# Mutating a minibinder against a corrinoid adenosyltransferase

A histidine, with a ring able both to pack against neighbors and to form hydrogen bonds, marked one end of a helical site on the target, a corrinoid adenosyltransferase from Alteromonadaceae. A 69-residue minibinder was modelled against this site. Nothing was measured in a laboratory: every structure and outcome was a computed prediction.

Target sequence: MKIYTKTGDQGETQLYVNQPLKVRKDDAHIECYGSLDELNAQIGLLIARLQEDNLATNDDISTLTGIQNALFSVGFAVSASSSLSAHAVIGLESHIDVMQADLPPQTSFILPGGCVAAAQAHVCRTVCRRAERRMITLAKFTEVSEHAQQYVNRLSDWLYVFARYLNARASTPDVPVTR

Starting binder: RKLSVKEEVNIFLSRLLDTLKKEYGAEEDFLADFRDSVDKAVDNLDNPEKLIKVFLRIVERYLKAFFNQ

Predicted complex (target, then binder):
Amino acid sequence: MKIYTKTGDQGETQLYVNQPLKVRKDDAHIECYGSLDELNAQIGLLIARLQEDNLATNDDISTLTGIQNALFSVGFAVSASSSLSAHAVIGLESHIDVMQADLPPQTSFILPGGCVAAAQAHVCRTVCRRAERRMITLAKFTEVSEHAQQYVNRLSDWLYVFARYLNARASTPDVPVTR
Amino acid sequence: RKLSVKEEVNIFLSRLLDTLKKEYGAEEDFLADFRDSVDKAVDNLDNPEKLIKVFLRIVERYLKAFFNQ
Repeated sequence: MKIYTKTGDQGETQLYVNQPLKVRKDDAHIECYGSLDELNAQIGLLIARLQEDNLATNDDISTLTGIQNALFSVGFAVSASSSLSAHAVIGLESHIDVMQADLPPQTSFILPGGCVAAAQAHVCRTVCRRAERRMITLAKFTEVSEHAQQYVNRLSDWLYVFARYLNARASTPDVPVTR
Repeated sequence: RKLSVKEEVNIFLSRLLDTLKKEYGAEEDFLADFRDSVDKAVDNLDNPEKLIKVFLRIVERYLKAFFNQ
């Protein structure tokens, strides 16, 4: 039975701060894995939205499914001693170069949005950035694969470029930030 | 018959991948990923100048990763 002899908020905050290192490490693992799982589900939704809008190519589906499988490998690299290979990151970088070759140079920041699939890709991007923050937090308690961290970092860039690429394909201009 | 830039890229890559495998012991998953990255460029870039530029960057990335670790 938990006994509150003082105010509940202050007592619960102090109890959390006093948690053993193992419990704080376990919490960081759960948050990291949960964020990676959420990202993977959001990429699944991106695939579904691309297909619903008749915007998907076979290459898009193959690429996004490959990213979903790579996110399982990232999860294993976080919770086990296995590692994600360095060439997975290079694949993302190389594909960014392919997509950017057909995009106009960007001269301003853009609002995240556009066609439905591009807006969803931007949601995936922000979820990916949260997963990266959870990995950085976990890295304070245990060794996290550098390739896994690099992959998640580069994936947010890939999703940004992909959102622009989808808008170009849908003839939906990116909307610049105004000041 | 003159070869298109896409055909020339594919021929060059095939020779490079064969050399990496036979003379430097590159593993099959590395070679497959290298080929896949180039295939994306060949399949999506119709402008020869853009294709050559992107292809050379892909080659640089994979060779640096292979030899520099």

The binder's third helix ran from K50, beside target A101 and D102, to Y62 and A65, against target I90. In between, binder R57 and R61 formed salt bridges with target D97, and R61 also with target E93. From the second helix, F30 and D33 met the histidine, target H87, while K40 lay against target H95.

## Candidate 1: K50R and Y62E

K50R and Y62E rendered the binder far less potent in predicted binding than the starting design. Binder K50 had paired with target D102 and hydrogen-bonded to the backbone of target A101, while Y62 had rested on target I90. The variant could not be placed reliably. A carboxylate beside the nonpolar isoleucine may have been costly, but neither mutation was tested alone. Both were dropped.

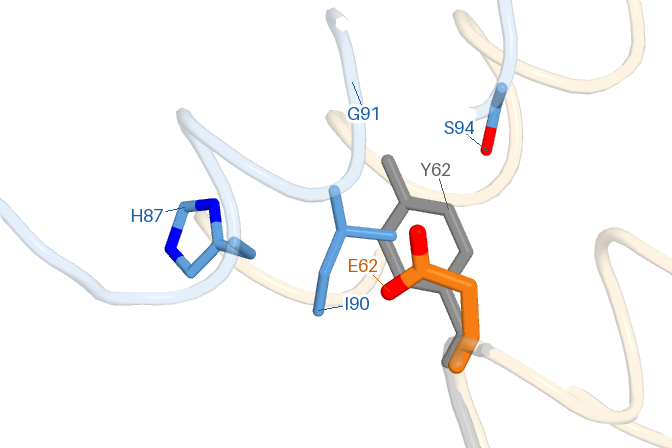
Y62E overlaid on the earlier pose near target H87, I90 and S94, with the old side chain gray, the new one orange and target residues blue. In every panel, a dashed line is a polar contact in that particular model; the discussion ignores those that don't recur across predictions.

## Candidate 2: D33S and N44R

The takeaway for D33S and N44R, both in the second helix, was that predicted binding improved. Binder N44 had only grazed the target, whereas R44 formed salt bridges with target D59 and D60 and lay against V98 and Y165. Binder S33 still touched target H87, but the hydrogen bond passed to binder D29. Arginine's long aliphatic stem and charged tip plausibly suited this mixed acidic and nonpolar patch, although the serine may also have contributed. Both mutations were carried forward.

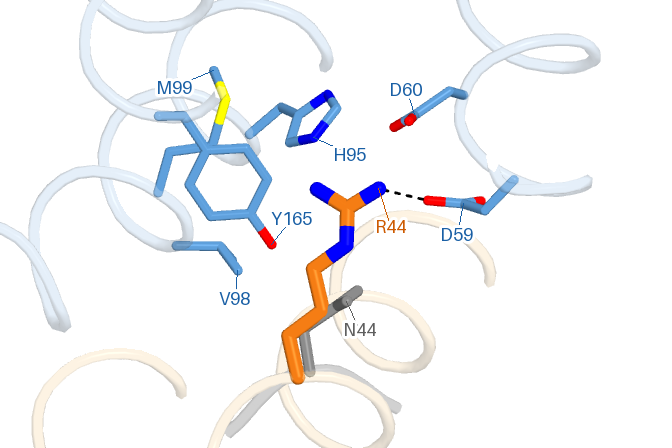
N44R among target D59, D60, V98 and Y165.

## Candidate 3: A41E and A65P

The A41E and A65P variant was predicted to bind far less tightly than the best design so far. Binder A41, in the second helix, had brushed target V98, and A65, in the third, had contacted target I90. No dependable arrangement emerged. Glutamate may have put charge against a nonpolar surface, and proline, lacking a backbone NH, may have disturbed its helix. Neither was kept.

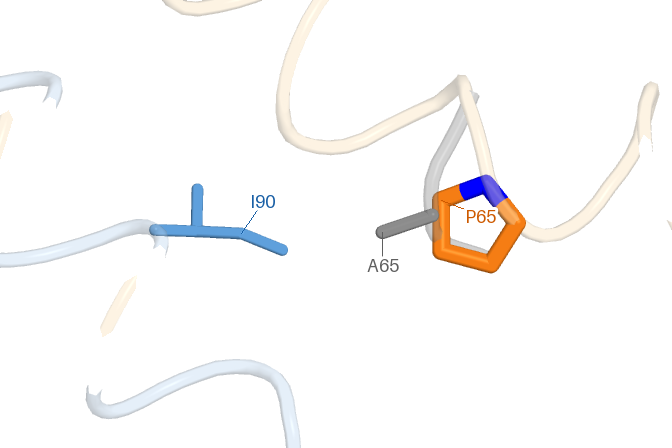
A65P overlaid on the earlier pose beside target I90.

## Candidate 4: D29L and R61V

Relative to the best design so far, D29L with R61V was expected to bind far worse. In the second helix, binder D29 had hydrogen-bonded to target H87, and in the third, R61 had bridged target E93 and D97. The new complex was too uncertain to interpret, but nonpolar replacements could supply neither interaction, which may explain the loss. The pair was discarded.

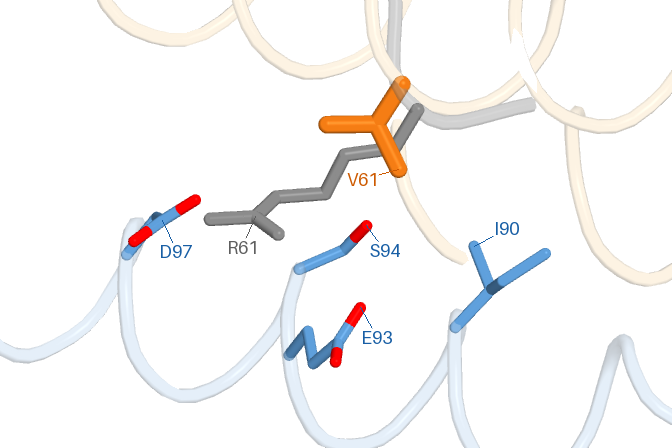
R61V near target I90, E93, S94 and D97.

## Candidate 5: F30L

For F30L, in the second helix, the computed binding result was parity with the best design so far. Binder F30 had by now only skimmed target H87. Leucine settled against that ring, while the hydrogen bond to it from binder D29 disappeared. An aromatic side chain seemed unnecessary here, but with no gain, F30 stayed.

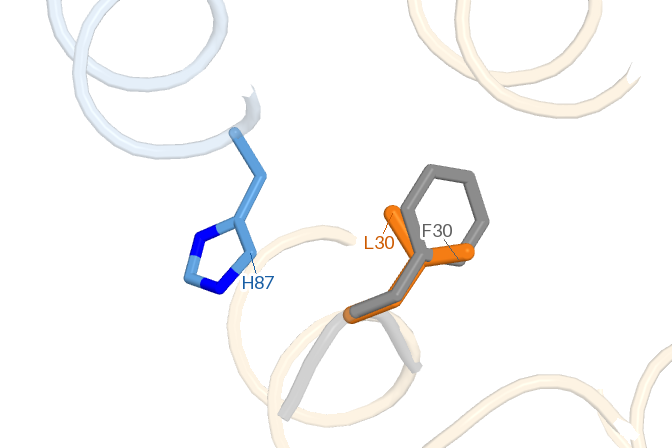
F30L beside target H87.

## Candidate 6: R44F

Given R44F, the model expected essentially unaltered binding. Phenylalanine gave up the salt bridges to target D59 and D60 and the contact with Y165, but lay against D59 and V98. Elsewhere, binder R61 regained contact with target I90. Packing may have compensated, or the salt bridges may have been worth little, as is common where water competes for the charges. R44 was retained.

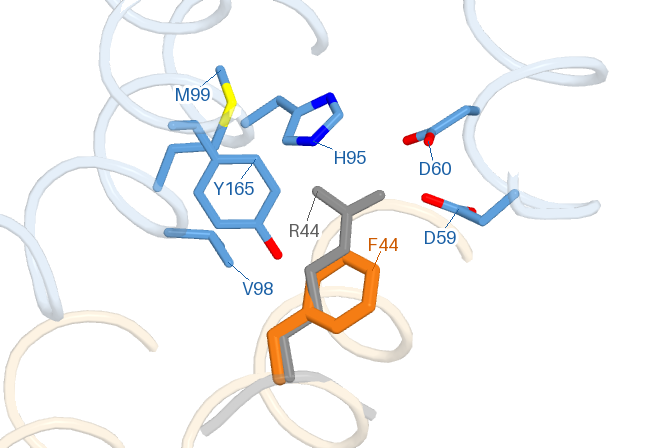
R44F among target D59, D60, V98 and Y165.

## Candidate 7: A65I

A65I left the binder neither more nor less potent in predicted binding. Near the end of the third helix, isoleucine touched target A86 where alanine had touched I90. Binder R61 picked up target I90, and binder D29 lost its hydrogen bond to target H87. The larger side chain apparently just redistributed contacts, and it was not adopted.

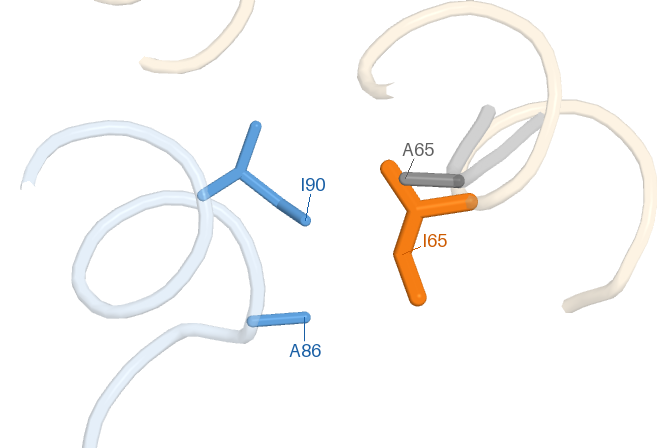
A65I beside target A86 and I90.

## Candidate 8: K40F

For K40F, the takeaway was a large improvement in predicted binding. From the second helix, lysine had formed a salt bridge with target D59, hydrogen-bonded to T63 and leaned on H95. Phenylalanine kept target H95 and added V98 and M99.

Covering this largely nonpolar patch with a ring probably outweighed the polar losses, which extended to binder D29's contacts with target H87 and binder R44's salt bridge with target D60. Binder L45 also reached target V98, while binder D43 came near the similarly charged target D59. K40F was carried forward.

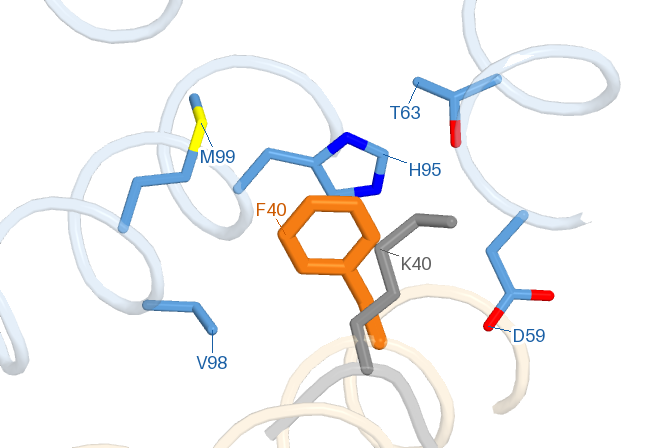
K40F among target D59, T63, H95, V98 and M99.

## Candidate 9: F40Y and Y62F

With F40Y and Y62F, the modelled complex held together far less tightly than that of the best design so far. Binder Y40 kept target H95 and V98 but lost M99, whereas F62 contacted target I90 as tyrosine had. The added hydroxyl may have fitted the nonpolar patch poorly, although removing the one at binder position 62 could also have mattered. Both mutations were rejected.

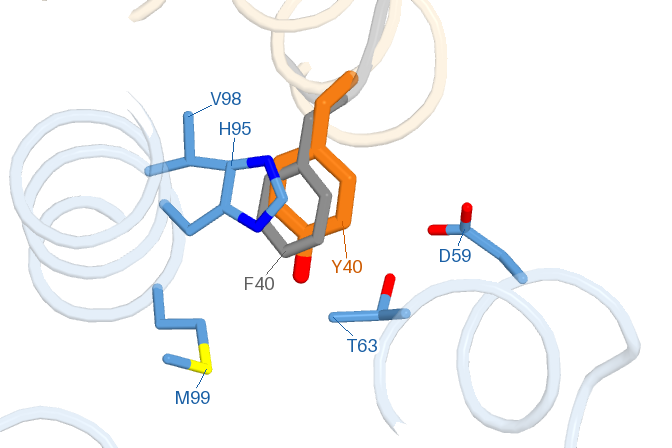
F40Y near target H95, V98 and M99.

## Candidate 10: A41E and R57Q

Compared with the best design so far, A41E with R57Q was predicted to bind far worse. Binder A41 had sat at the edge of target V98, and R57, in the third helix, had formed a salt bridge with target D97. The variant had no trustworthy placement and was dropped. This second loss involving A41E suggested that charge was unwelcome there, but neutralizing R57 was also a plausible cause.

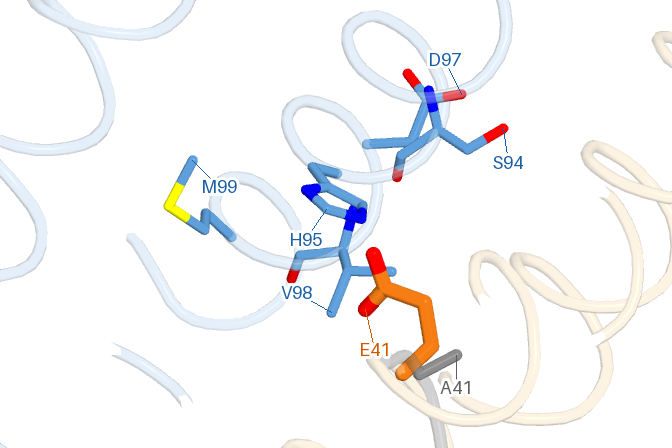
A41E overlaid on the earlier pose near target S94, D97 and V98.

## Candidate 11: L45F

When binding was computed for L45F, the result was a large loss relative to the best design so far. In the loop between the second and third helices, leucine had contacted target V98 and A101. Phenylalanine also reached target D102, but binder K50 lost its salt bridge to that residue and its hydrogen bond to target A101, and binder V54 left target D97. Despite new contacts elsewhere, the ring seemed to crowd out more useful interactions. L45 stayed.

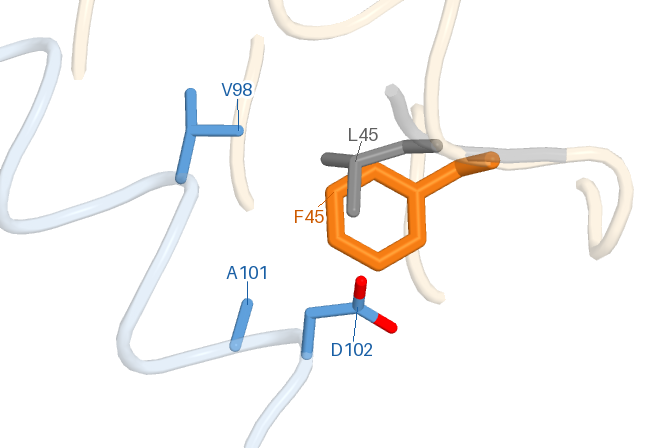
L45F beside target V98, A101 and D102.

## Candidate 12: I58F and Q69A

Given I58F and Q69A, the model expected greatly diminished binding. In the middle of the third helix, F58 kept isoleucine's contact with target S94 and added V98. However, binder V54 lost target D97 and V98, and binder F40 lost target M99, as though the ring had wedged the surfaces apart. The binder's terminal residue 69 made no steady contact in either form. Neither mutation was kept.

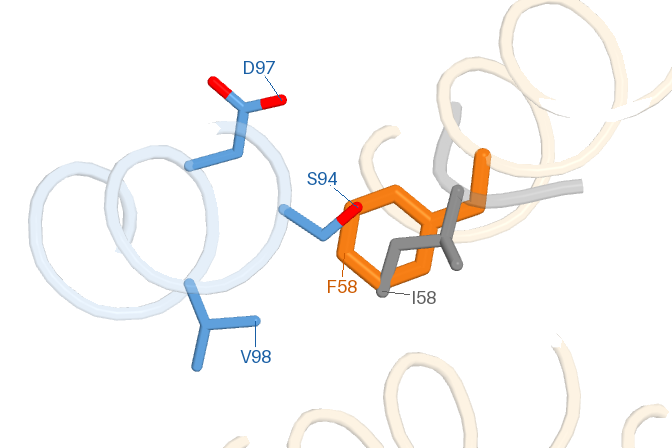
I58F near target S94, D97 and V98.

## Candidate 13: K50W and I58T

K50W and I58T, both in the third helix, made the binder far less potent in predicted binding, and no reliable complex was obtained. Tryptophan could not reproduce lysine's salt bridge with target D102, and threonine offered less nonpolar surface than the isoleucine that had met target S94. Either could have been responsible, and both were discarded.

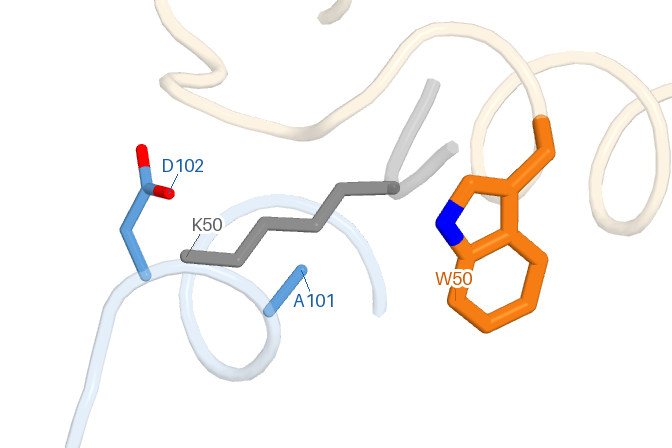
K50W overlaid on the earlier pose beside target A101 and D102.

## Candidate 14: F40R and D43N

The takeaway for F40R and D43N was that predicted binding deteriorated. Much like the original lysine, binder R40 paired with target D59 and hydrogen-bonded to T63. It also bonded to target H95 but abandoned V98 and M99. One helical turn away, binder N43 removed the like charge near target D59 and made no lasting contact. Lost nonpolar packing seemed the likelier cause, and the pair was dropped.

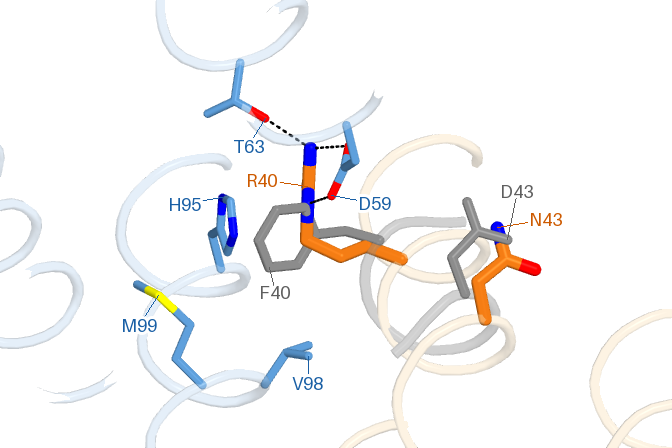
F40R and D43N among target D59, T63, H95, V98 and M99.

## Candidate 15: R44L and V54I

The R44L and V54I variant was modelled as binding less tightly than the best design so far. Binder R44 had at this stage contacted only target V98, and leucine added D102 and Y165. In the third helix, I54 kept target D97 and V98 and added A101. Yet binder K50 lost its salt bridge with target D102, perhaps because nonpolar groups now crowded that aspartate. Neither mutation was retained.

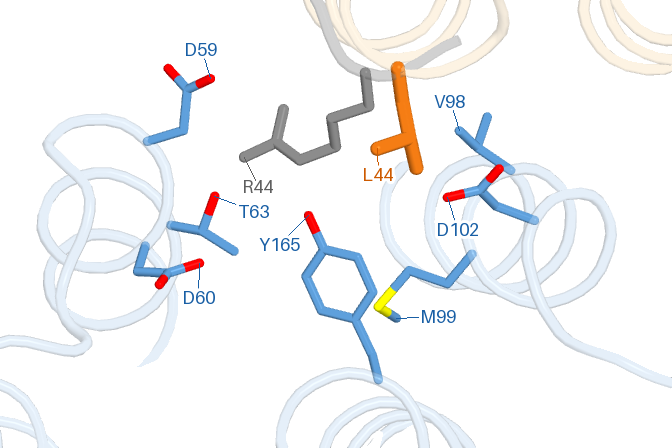
R44L among target D59, V98, D102 and Y165.

## Candidate 16: I58F

Relative to the best design so far, I58F alone was expected to bind worse. Again the ring reached beyond target S94 to V98, binder R61 gained a hydrogen bond to target S94, and binder V54 lost target D97 and V98. This supported the inference that the ring was too bulky, and I58 stayed. The contacts did not clearly explain why adding Q69A had deepened the loss.

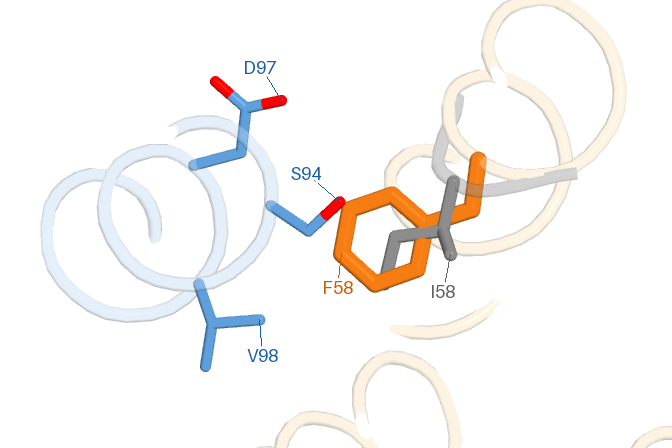
I58F beside target S94, D97 and V98.

## Candidate 17: F30L and Q69F

Binding computed for F30L with Q69F was on a par with the best design so far. This time binder F30 had rested on target H87, and leucine only brushed it, while binder D29 moved into contact. Binder residue 69 still found no stable partner. Both positions appeared peripheral, and neither mutation was adopted.

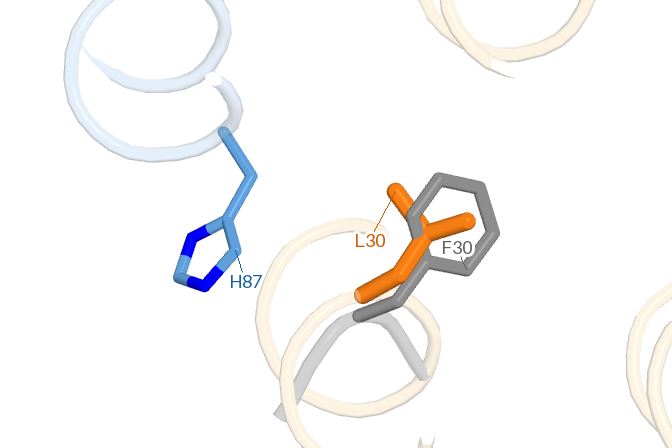
F30L next to target H87.

## Candidate 18: D43N and A65F

Given D43N and A65F, the model expected improved binding. Binder A65 had scarcely reached target I90, whereas F65 spread across A86, H87 and I90. Binder N43 only grazed target D59 but no longer set a negative charge beside it. Nearby, binder F40 gained target T63, and binder R44 recovered target Y165 and its salt bridge with D60. Broader packing and reduced repulsion could both have helped, but their effects were not separated. Both mutations were kept.

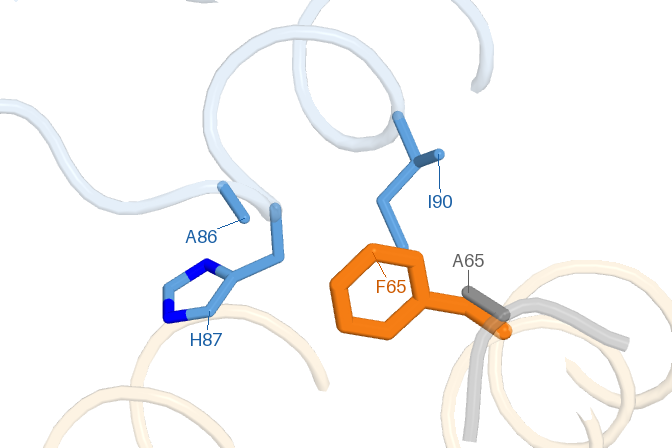
A65F beside target A86, H87 and I90.

## The design carrying D33S, K40F, D43N, N44R and A65F

Candidate 18 was the best design overall, with a confidently modelled interface and far better predicted binding than the start.

Final binder: RKLSVKEEVNIFLSRLLDTLKKEYGAEEDFLASFRDSVDFAVNRLDNPEKLIKVFLRIVERYLKFFFNQ

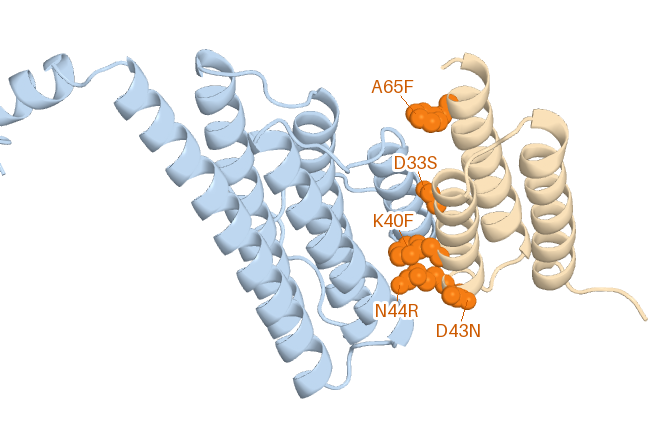
The whole final complex, with the target pale blue, the binder pale orange and side chains that differ from the start as orange spheres.

The predictions most clearly favored phenylalanine at binder position 40, covering target H95, V98 and M99. Around it they favored modest nonpolar side chains, with binder A41, L45, V54 and I58 fitting along the target helix from S94 to A101. Near target I90, the preferred design kept binder Y62 and added F65, whose benefit was seen only together with a neutral residue at position 43.

Positive charges bordered this packing: binder K50 faced target D102, and binder R57 and R61 faced the acidic pair of target D97 and E93. These were replaced only in double mutants, so their individual importance remained an inference. Binder position 44 accepted arginine or phenylalanine, and position 30 accepted phenylalanine or leucine.

The predictions disfavored phenylalanine at binder positions 45 and 58. Less certainly, because the mutations came in pairs, they argued against tyrosine or arginine at 40, glutamate at 41 or 62, and proline at 65. Added bulk fared poorly wherever it cost binder K50 or V54 their hold on the target.